The target is the hydrogenase expression protein HypA from a Saprospirales bacterium.

Target sequence: MTAREFIQNLPSRVAPEAISGKNASFSFDLSGDDGGQFAVMVKDDKVEVVEGKPANADCEVRGNATDFMKVIRGELNPMMALFTGKIKVSNQKALMEYAKVFGLSK

Starting nanobody, numbered sequentially along the chain: QVQLQESGGGLVQAGGSLRLSCAASGTTFIFDHMGWYRQAPGKERELVAGIVSGRTKIYADSVKSRFTISRDNAKNTVYLQMNSLKPEDTAVYYCAAAWDSEPFLIYWGQGTQVTVSS

Predicted starting complex, target first:
């Protein structure tokens, strides 16, 4: 499964109760062949994904698509990825609230 | 509240040495990751050295063999010994710490200036 496929499938993978009452927007900028730029909006108990770079996301997540998928697969510890700079986050408090929703932690 | 306090920065001539210290307060738990970042003007903050997963030391290529990271768990303190300093090491140095149990939360110090003159 590619990073692109994983992100684009988030709307079908996230249970509404996991995001009940939550409202946030994220941009993912994933470099490499199977990556891309995505806007992920959490609103109205739903996750929506749109390809492209949003102007005003609450949090930007940047990294290599391969490293991102290693985190998703449990092959790379998410805090090690963040601490070593393999994954960069513009708003760590915002992402911390949604880390499980996005599959970046357990 | 967890707080990180750096010390040991300053002005030094090229070829000289400095030792940075970072003391953590507001917790008795040992961090899973501790280390040092630096940020020069106009550049992104970069990892310089870290102790990750409690014991594994990592270094940026630009500082290997010149810098040594260590920690004292009893004092909840991490150190960076910087030898053979070069003008390109000039930056604000930030202490960073994290637990695996708090995903995506890095605690940062306020930073300490290191200036290496030629």
């Amino acid at each position: 499964m590619t990073a692109r496929e994983f992100i684009q499938n988030l709307p079908s993978r996230v249970a509404p109760e996991a995001i009940s009452g939550k409202n946030a927007s994220f941009s993912f900028d994933l470099s490499g062949d199977d990556g891309g730029q995505f806007a992920v909006m959490v609103k109205d108990d739903k996750v929506e994904v749109v390809e492209g770079k949003p102007a005003n996301a609450d949090c930007e997540v940047r990294g290599n698509a391969t490293d991102f998928m290693k985190v998703i697969r449990g092959e790379l510890n998410p805090m090690m990825a963040l601490f070593t700079g393999k994954i960069k986050v513009s708003n760590q408090k915002a992402l911390m609230e949604y880390a499980k929703v996005f599959g970046l932690s357990k | 509240q967890v707080q990180l306090q750096e010390s040991g920065g300053g002005l030094v001539q090229a070829g000289g040495s400095l030792r940075l210290s970072c003391a953590a307060s507001g917790t008795t738990f040992i961090f899973d990751h501790m280390g040092w970042y630096r940020q020069a003007p106009g550049k992104e903050r970069e990892l310089v050295a870290g102790i990750v997963s409690g014991r594994t030391k990592i270094y940026a290529d630009s500082v290997k063999s010149r810098f040594t990271i260590s920690r004292d768990n009893a004092k909840n303190t991490v150190y960076l010994q910087m030898n053979s300093l070069k003008p390109e090491d000039t930056a604000v140095y930030y202490c960073a710490a994290a637990w695996d149990s708090e995903p995506f939360l890095i605690y940062w110090g306020q930073g300490t200036q290191v200036t290496v003159s030629s």

Every structure and binding outcome here is a computed prediction, not a measurement.

## Variant 1: positions 104 and 106

The predicted binding call for phenylalanine 104 to tryptophan with isoleucine 106 to valine, both in the binder's CDR3, is a gain. Phe104 lies among the target's Pro78, Leu82, Leu95, Ala99 and Leu104. The larger tryptophan gives up Ala99, reaches Val71, Ile87 and Val89, and hydrogen-bonds to the backbone of target Leu104. Val106 keeps a backbone hydrogen bond to target Gln92 but loses Leu82 and Phe83. Fuller filling of a hydrophobic pocket plausibly outweighs that loss, and both changes carry forward.

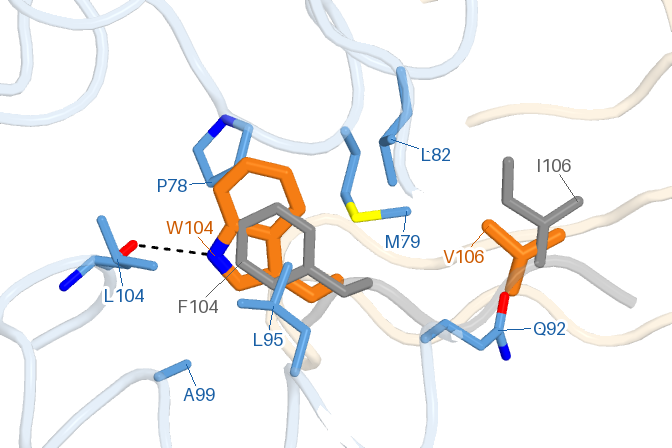
Phenylalanine 104 to tryptophan and isoleucine 106 to valine near target Pro78, Leu82, Gln92 and Leu104, with old side chains gray, new ones orange and target residues blue. Each close-up shows one of several predicted models, with close polar atoms joined by dashes; a bond that most other predictions lack is treated as absent in the text.

## Variant 2: positions 53, 96 and 100

Looking at serine 53 to isoleucine, alanine 96 to leucine and aspartate 100 to glycine, the computed verdict is strongly unfavorable. The complex can no longer be placed reliably. In the running best, CDR2's Ser53 grazes target Met80, while in CDR3 Ala96 meets target Phe83 and Asp100 hydrogen-bonds to target Asn77. Crowding by leucine or loss of that bond could be responsible.

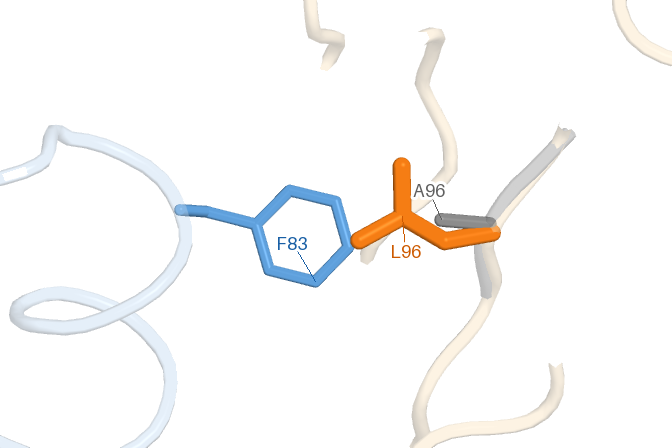
Alanine 96 to leucine beside target Phe83, overlaid on the earlier pose.

## Variant 3: positions 103, 105 and 106

Proline 103 to threonine, leucine 105 to tyrosine and valine 106 to glutamine together raise a flag for a predicted affinity gain. Thr103 keeps proline's contact with target Ser105 and adds Pro78. Where leucine meets only target Met96, Tyr105 also spans Gln92 and Lys93, whose long side chains can lie along a ring. Gln106 recovers target Leu82. The credit cannot be divided, and all three CDR3 changes enter the running best.

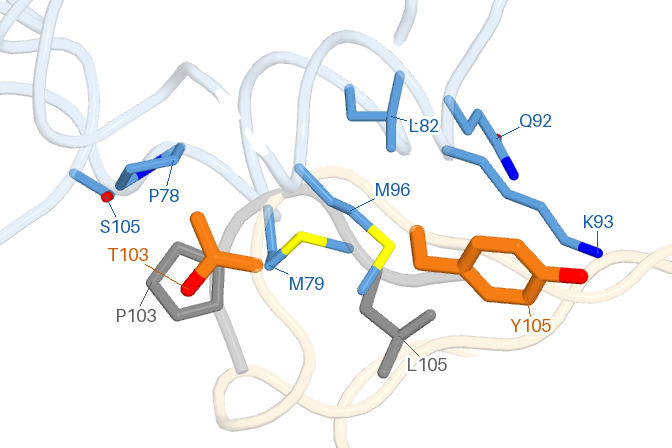
Proline 103 to threonine and leucine 105 to tyrosine near target Pro78, Gln92, Lys93, Met96 and Ser105.

## Variant 4: position 106

Change glutamine 106 to isoleucine and the nanobody ends up a stronger binder in the model. The starting residue returns, keeping target Leu82 and the backbone bond to Gln92 while regaining Phe83. A nonpolar side chain probably suits this greasy surface better than an amide does. This becomes the running best.

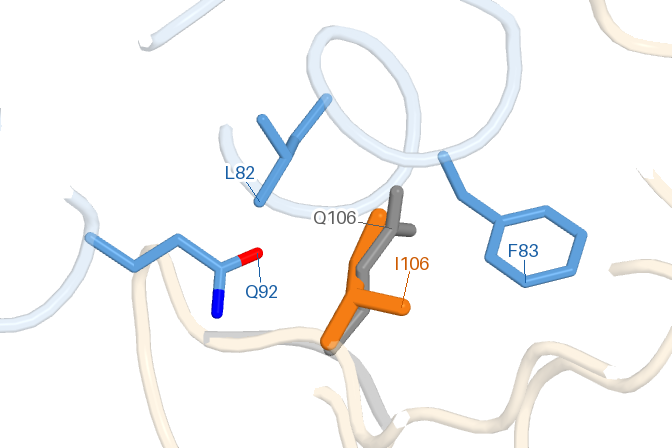
Glutamine 106 to isoleucine beside target Leu82, Phe83 and Gln92.

## Variant 5: position 34

Under methionine 34 to isoleucine, predicted affinity holds about steady. Either residue at this CDR1 position only brushes target Phe83. The side chain here usually points into the nanobody's core, which may explain why the interface is indifferent. Met34 stays.

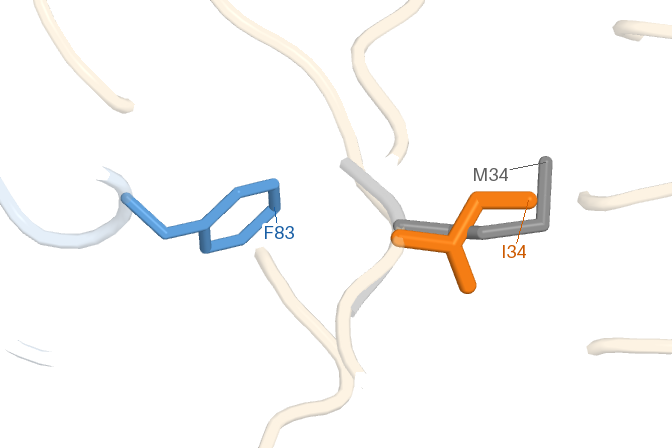
Methionine 34 to isoleucine near target Phe83.

## Variant 6: position 33

According to the prediction, histidine 33 to isoleucine in CDR1 makes the binder about as good at holding the target as the running best. Isoleucine keeps target Phe83 and trades Met80 for Met79. The binder's Tyr37, Leu47 and Ile58 gain contact with Phe83, while Ala96 loses it. These shifts appear to cancel, and His33 stays.

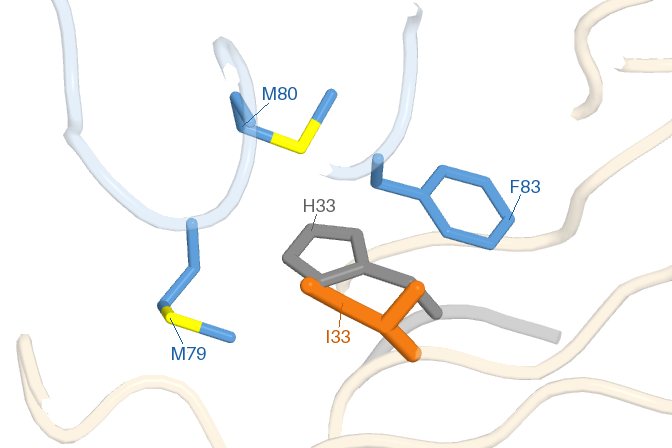
Histidine 33 to isoleucine beside target Met79, Met80 and Phe83.

## Variant 7: positions 50 and 103

The modelled binding call for glycine 50 to serine with threonine 103 to asparagine is a large loss. In CDR2, Ser50 turns a glancing contact with target Phe83 into packing and a hydrogen bond to its backbone, but the binder's Tyr37 loses its own bond there. Asn103 lets go of target Pro78 and Ser105, and the binder's Glu44 nears the like-charged target Glu60. A new hydrogen bond need not be a net benefit, and neither change is kept.

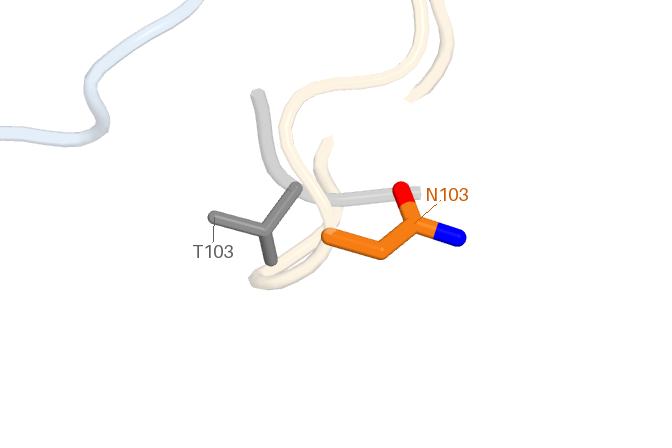
Threonine 103 to asparagine, with the old binder overlaid on the new pose and no target residue close enough to draw.

## Variant 8: position 104

For tryptophan 104 to glycine, the predicted verdict is strongly unfavorable. The pocket contacts and the bond to target Leu104 disappear, leaving only faint contact with Met79, Gln92 and Met96. The binder's Asp100 and Thr103 lose their partners too. This suggests that tryptophan both fills the pocket and anchors the surrounding loop.

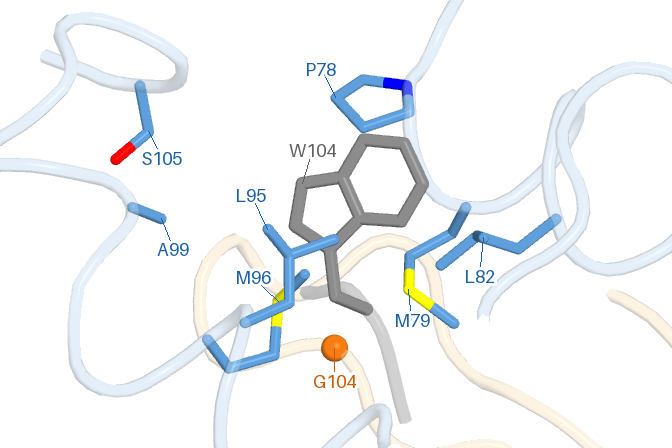
Tryptophan 104 to glycine among target Pro78, Leu82, Leu95 and Ala99.

## Variant 9: positions 35 and 105

The computed flag on glycine 35 to arginine with tyrosine 105 to methionine is a possible large affinity loss. No dependable binding arrangement emerges. Gly35, in CDR1, sits just within reach of target Phe83, where a long, charged side chain may not fit. Methionine also removes the ring that covers target Gln92, Lys93 and Met96, so either change could contribute.

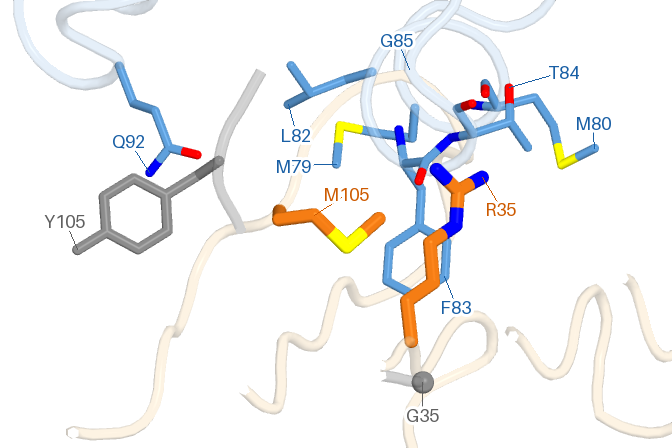
Glycine 35 to arginine and tyrosine 105 to methionine near target Leu82, Phe83, Thr84 and Gln92, overlaid on the earlier pose.

## Variant 10: position 55

Change arginine 55 to glycine and the expected result is a weaker binder. Neither residue at this CDR2 position engages the target consistently, although the binder's Thr103 slips away from target Pro78. The contacts offer no clear explanation, and Arg55 stays.

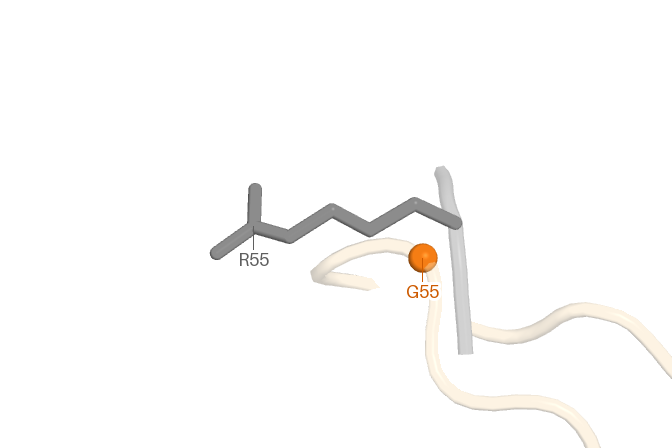
Arginine 55 to glycine, with no target residue near enough to draw.

## Variant 11: position 105

Under tyrosine 105 to isoleucine, modelled affinity drops sharply. Tyrosine rests against target Gln92, Lys93 and Met96, whereas isoleucine only skims Met79 and Gln92. The binder's Thr103 also loses target Ser105. Hydrophobicity alone seems insufficient here, probably because a short, branched side chain cannot cover the same surface.

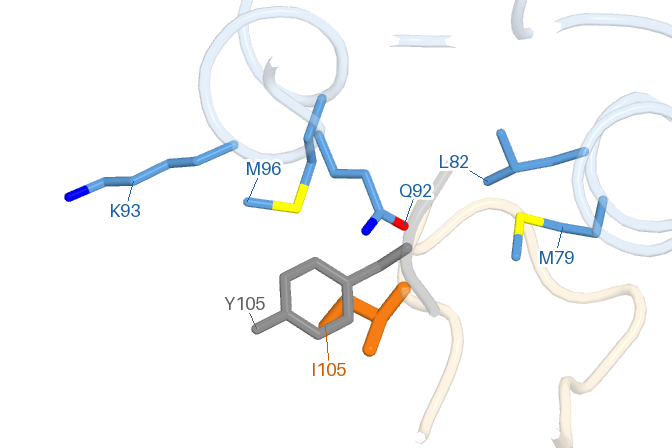
Tyrosine 105 to isoleucine near target Met79, Gln92, Lys93 and Met96.

## Variant 12: positions 100 and 106

According to the prediction, aspartate 100 to threonine with isoleucine 106 to histidine makes the binder far worse at holding the target. Its position on the target becomes uncertain. Threonine may fail to reproduce aspartate's bond to target Asn77, and histidine puts a polar ring where isoleucine meets target Leu82 and Phe83. The two effects cannot be separated.

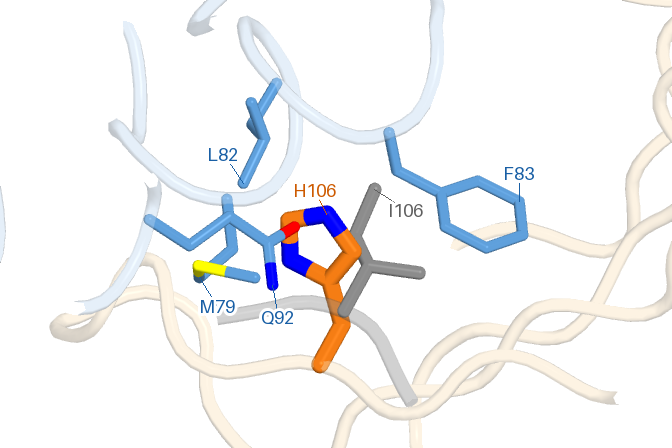
Isoleucine 106 to histidine near target Leu82, Phe83 and Gln92, overlaid on the earlier pose.

## Variant 13: position 105

The predicted binding call for tyrosine 105 to arginine is a loss. Arginine keeps target Met96 but gives up Gln92 and Lys93. Its length may preserve some packing, which would fit a milder setback than isoleucine's, but its positive charge is an unlikely match for target Lys93. Tyr105 stays.

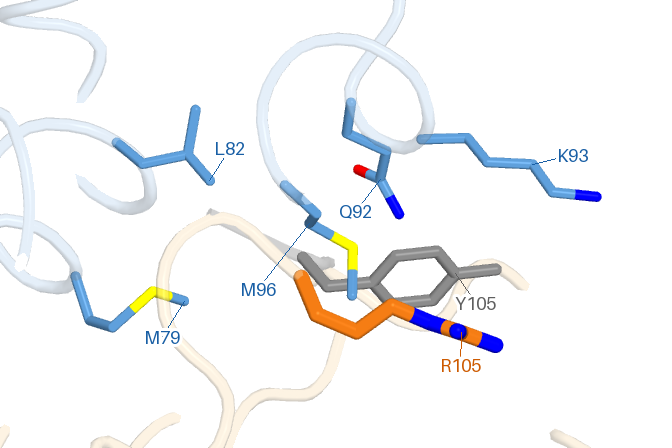
Tyrosine 105 to arginine near target Gln92, Lys93 and Met96.

## Variant 14: position 35

Looking at glycine 35 to alanine, the modelled verdict is strongly unfavorable. The added methyl group meets target Phe83, and the binder's Glu44 gains a salt bridge to target Lys88. However, the binder's His33, Ala96 and Asp100 lose target Met80, Phe83 and Asn77, respectively. Glycine probably leaves room for the phenyl ring to settle, so even a methyl disturbs the fit.

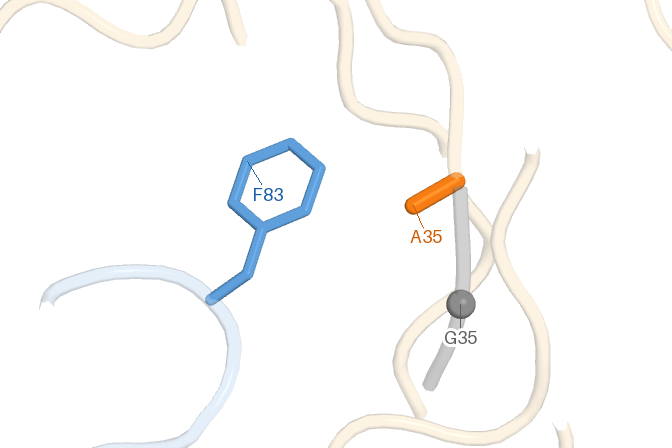
Glycine 35 to alanine beside target Phe83.

## Variant 15: positions 35, 50 and 105

For glycine 35 to glutamate, glycine 50 to alanine and tyrosine 105 to glutamate, the prediction flags a possible large affinity loss. No trustworthy complex results. Both glycines border target Phe83, so new side chains may crowd it, one of them with a charge. Glu105 could in principle pair with target Lys93, but it lacks tyrosine's broad face. No single change can be blamed.

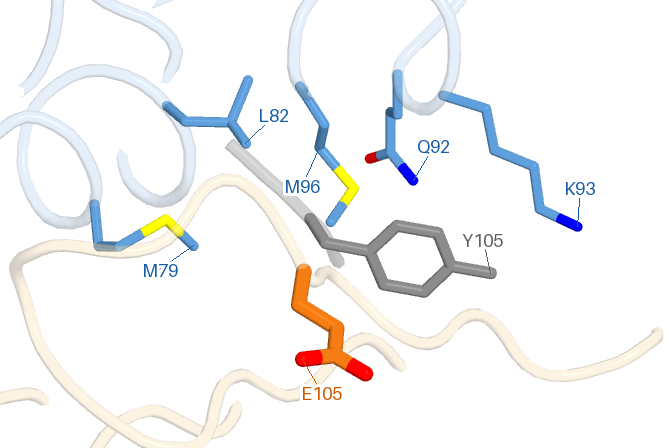
Tyrosine 105 to glutamate near target Gln92, Lys93 and Met96, overlaid on the earlier pose.

## Variant 16: positions 97 and 105

Change alanine 97 to serine and tyrosine 105 to serine, and the nanobody is predicted to be a much weaker binder. CDR3 position 97 remains at the fringe of target Phe83. Ser105 loses tyrosine's packing and only grazes target Met79 and Gln92, much as isoleucine does, making it the likelier cause. New contacts from the binder's Glu102 to target Pro78 and Ser105 do not appear to compensate.

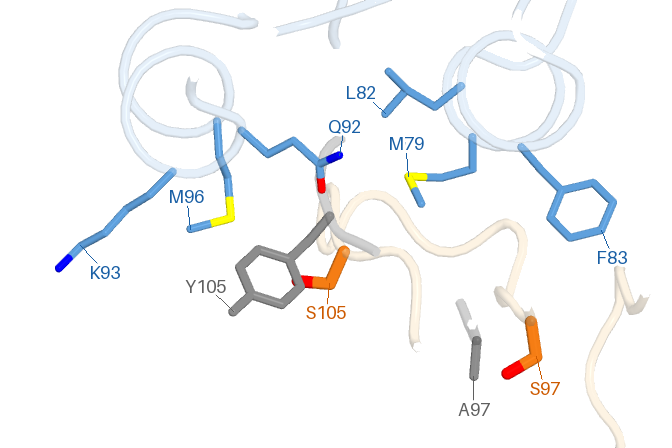
Alanine 97 to serine and tyrosine 105 to serine near target Phe83, Gln92, Lys93 and Met96.

## Variant 17: positions 33, 102 and 104

Under histidine 33 to tyrosine, glutamate 102 to valine and tryptophan 104 to tyrosine, computed affinity falls steeply. Tyr33 adds target Met79 and a hydrogen bond to the Met80 backbone, while Val102 loses glutamate's slight contact with Met79 and Met96. Tyr104 still bonds to target Leu104 and picks up Met79 and Ala99, but no longer reaches Ile87, Val89 or Leu95. Poorer pocket filling is a plausible cause, though it is not isolated.

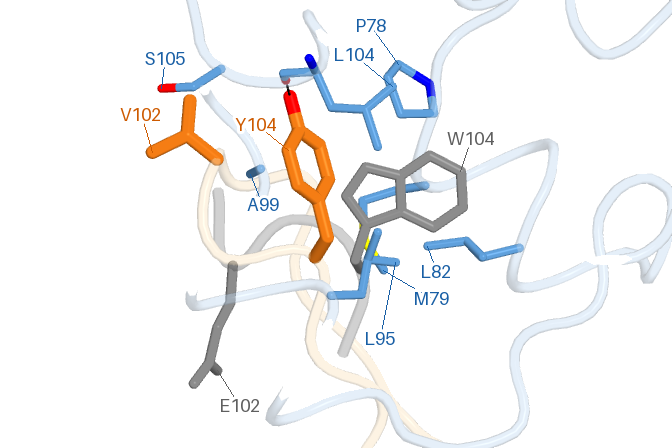
Glutamate 102 to valine and tryptophan 104 to tyrosine near target Pro78, Met79, Leu82, Leu95 and Leu104.

## What the target wants

The best design overall is variant 4, with a confidently modelled interface and far better predicted binding than the start. Its net changes are proline 103 to threonine, phenylalanine 104 to tryptophan and leucine 105 to tyrosine.

Final sequence: QVQLQESGGGLVQAGGSLRLSCAASGTTFIFDHMGWYRQAPGKERELVAGIVSGRTKIYADSVKSRFTISRDNAKNTVYLQMNSLKPEDTAVYYCAAAWDSETWYIYWGQGTQVTVSS

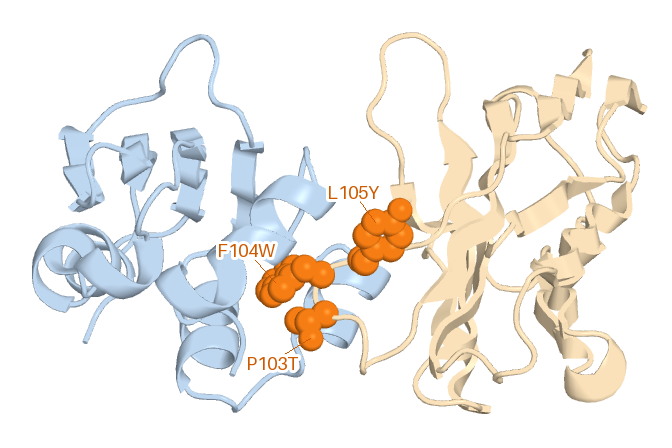
The final complex, with the target pale blue, the binder pale orange and side chains that differ from the start as orange spheres.

The predictions favor a CDR3 that covers a largely hydrophobic surface. Binder position 104 suits tryptophan, which fills the pocket of target Pro78, Leu82, Ile87, Val89, Leu95 and Leu104. Position 105 suits tyrosine's broad ring across target Gln92, Lys93 and Met96, and position 106 suits nonpolar isoleucine against target Leu82 and Phe83. Thr103 and Asp100 support the loop's contacts, though neither is tested alone.

Around target Phe83, the predictions favor leaving space: glycine at binder position 35 and, less certainly, Gly50 and Ala96. Position 33 accepts histidine or isoleucine. The binder's Val52 meets target Met80 and Phe83, while its framework adds Tyr37's bond to the Phe83 backbone, Leu47 against Thr84, and Glu44's salt bridge to Arg62.

The modelled results argue against shrinking binder residues 104 or 105, placing charge at 105 or polar groups at 106, replacing Arg55 with glycine, and crowding target Phe83, even when doing so creates a new contact.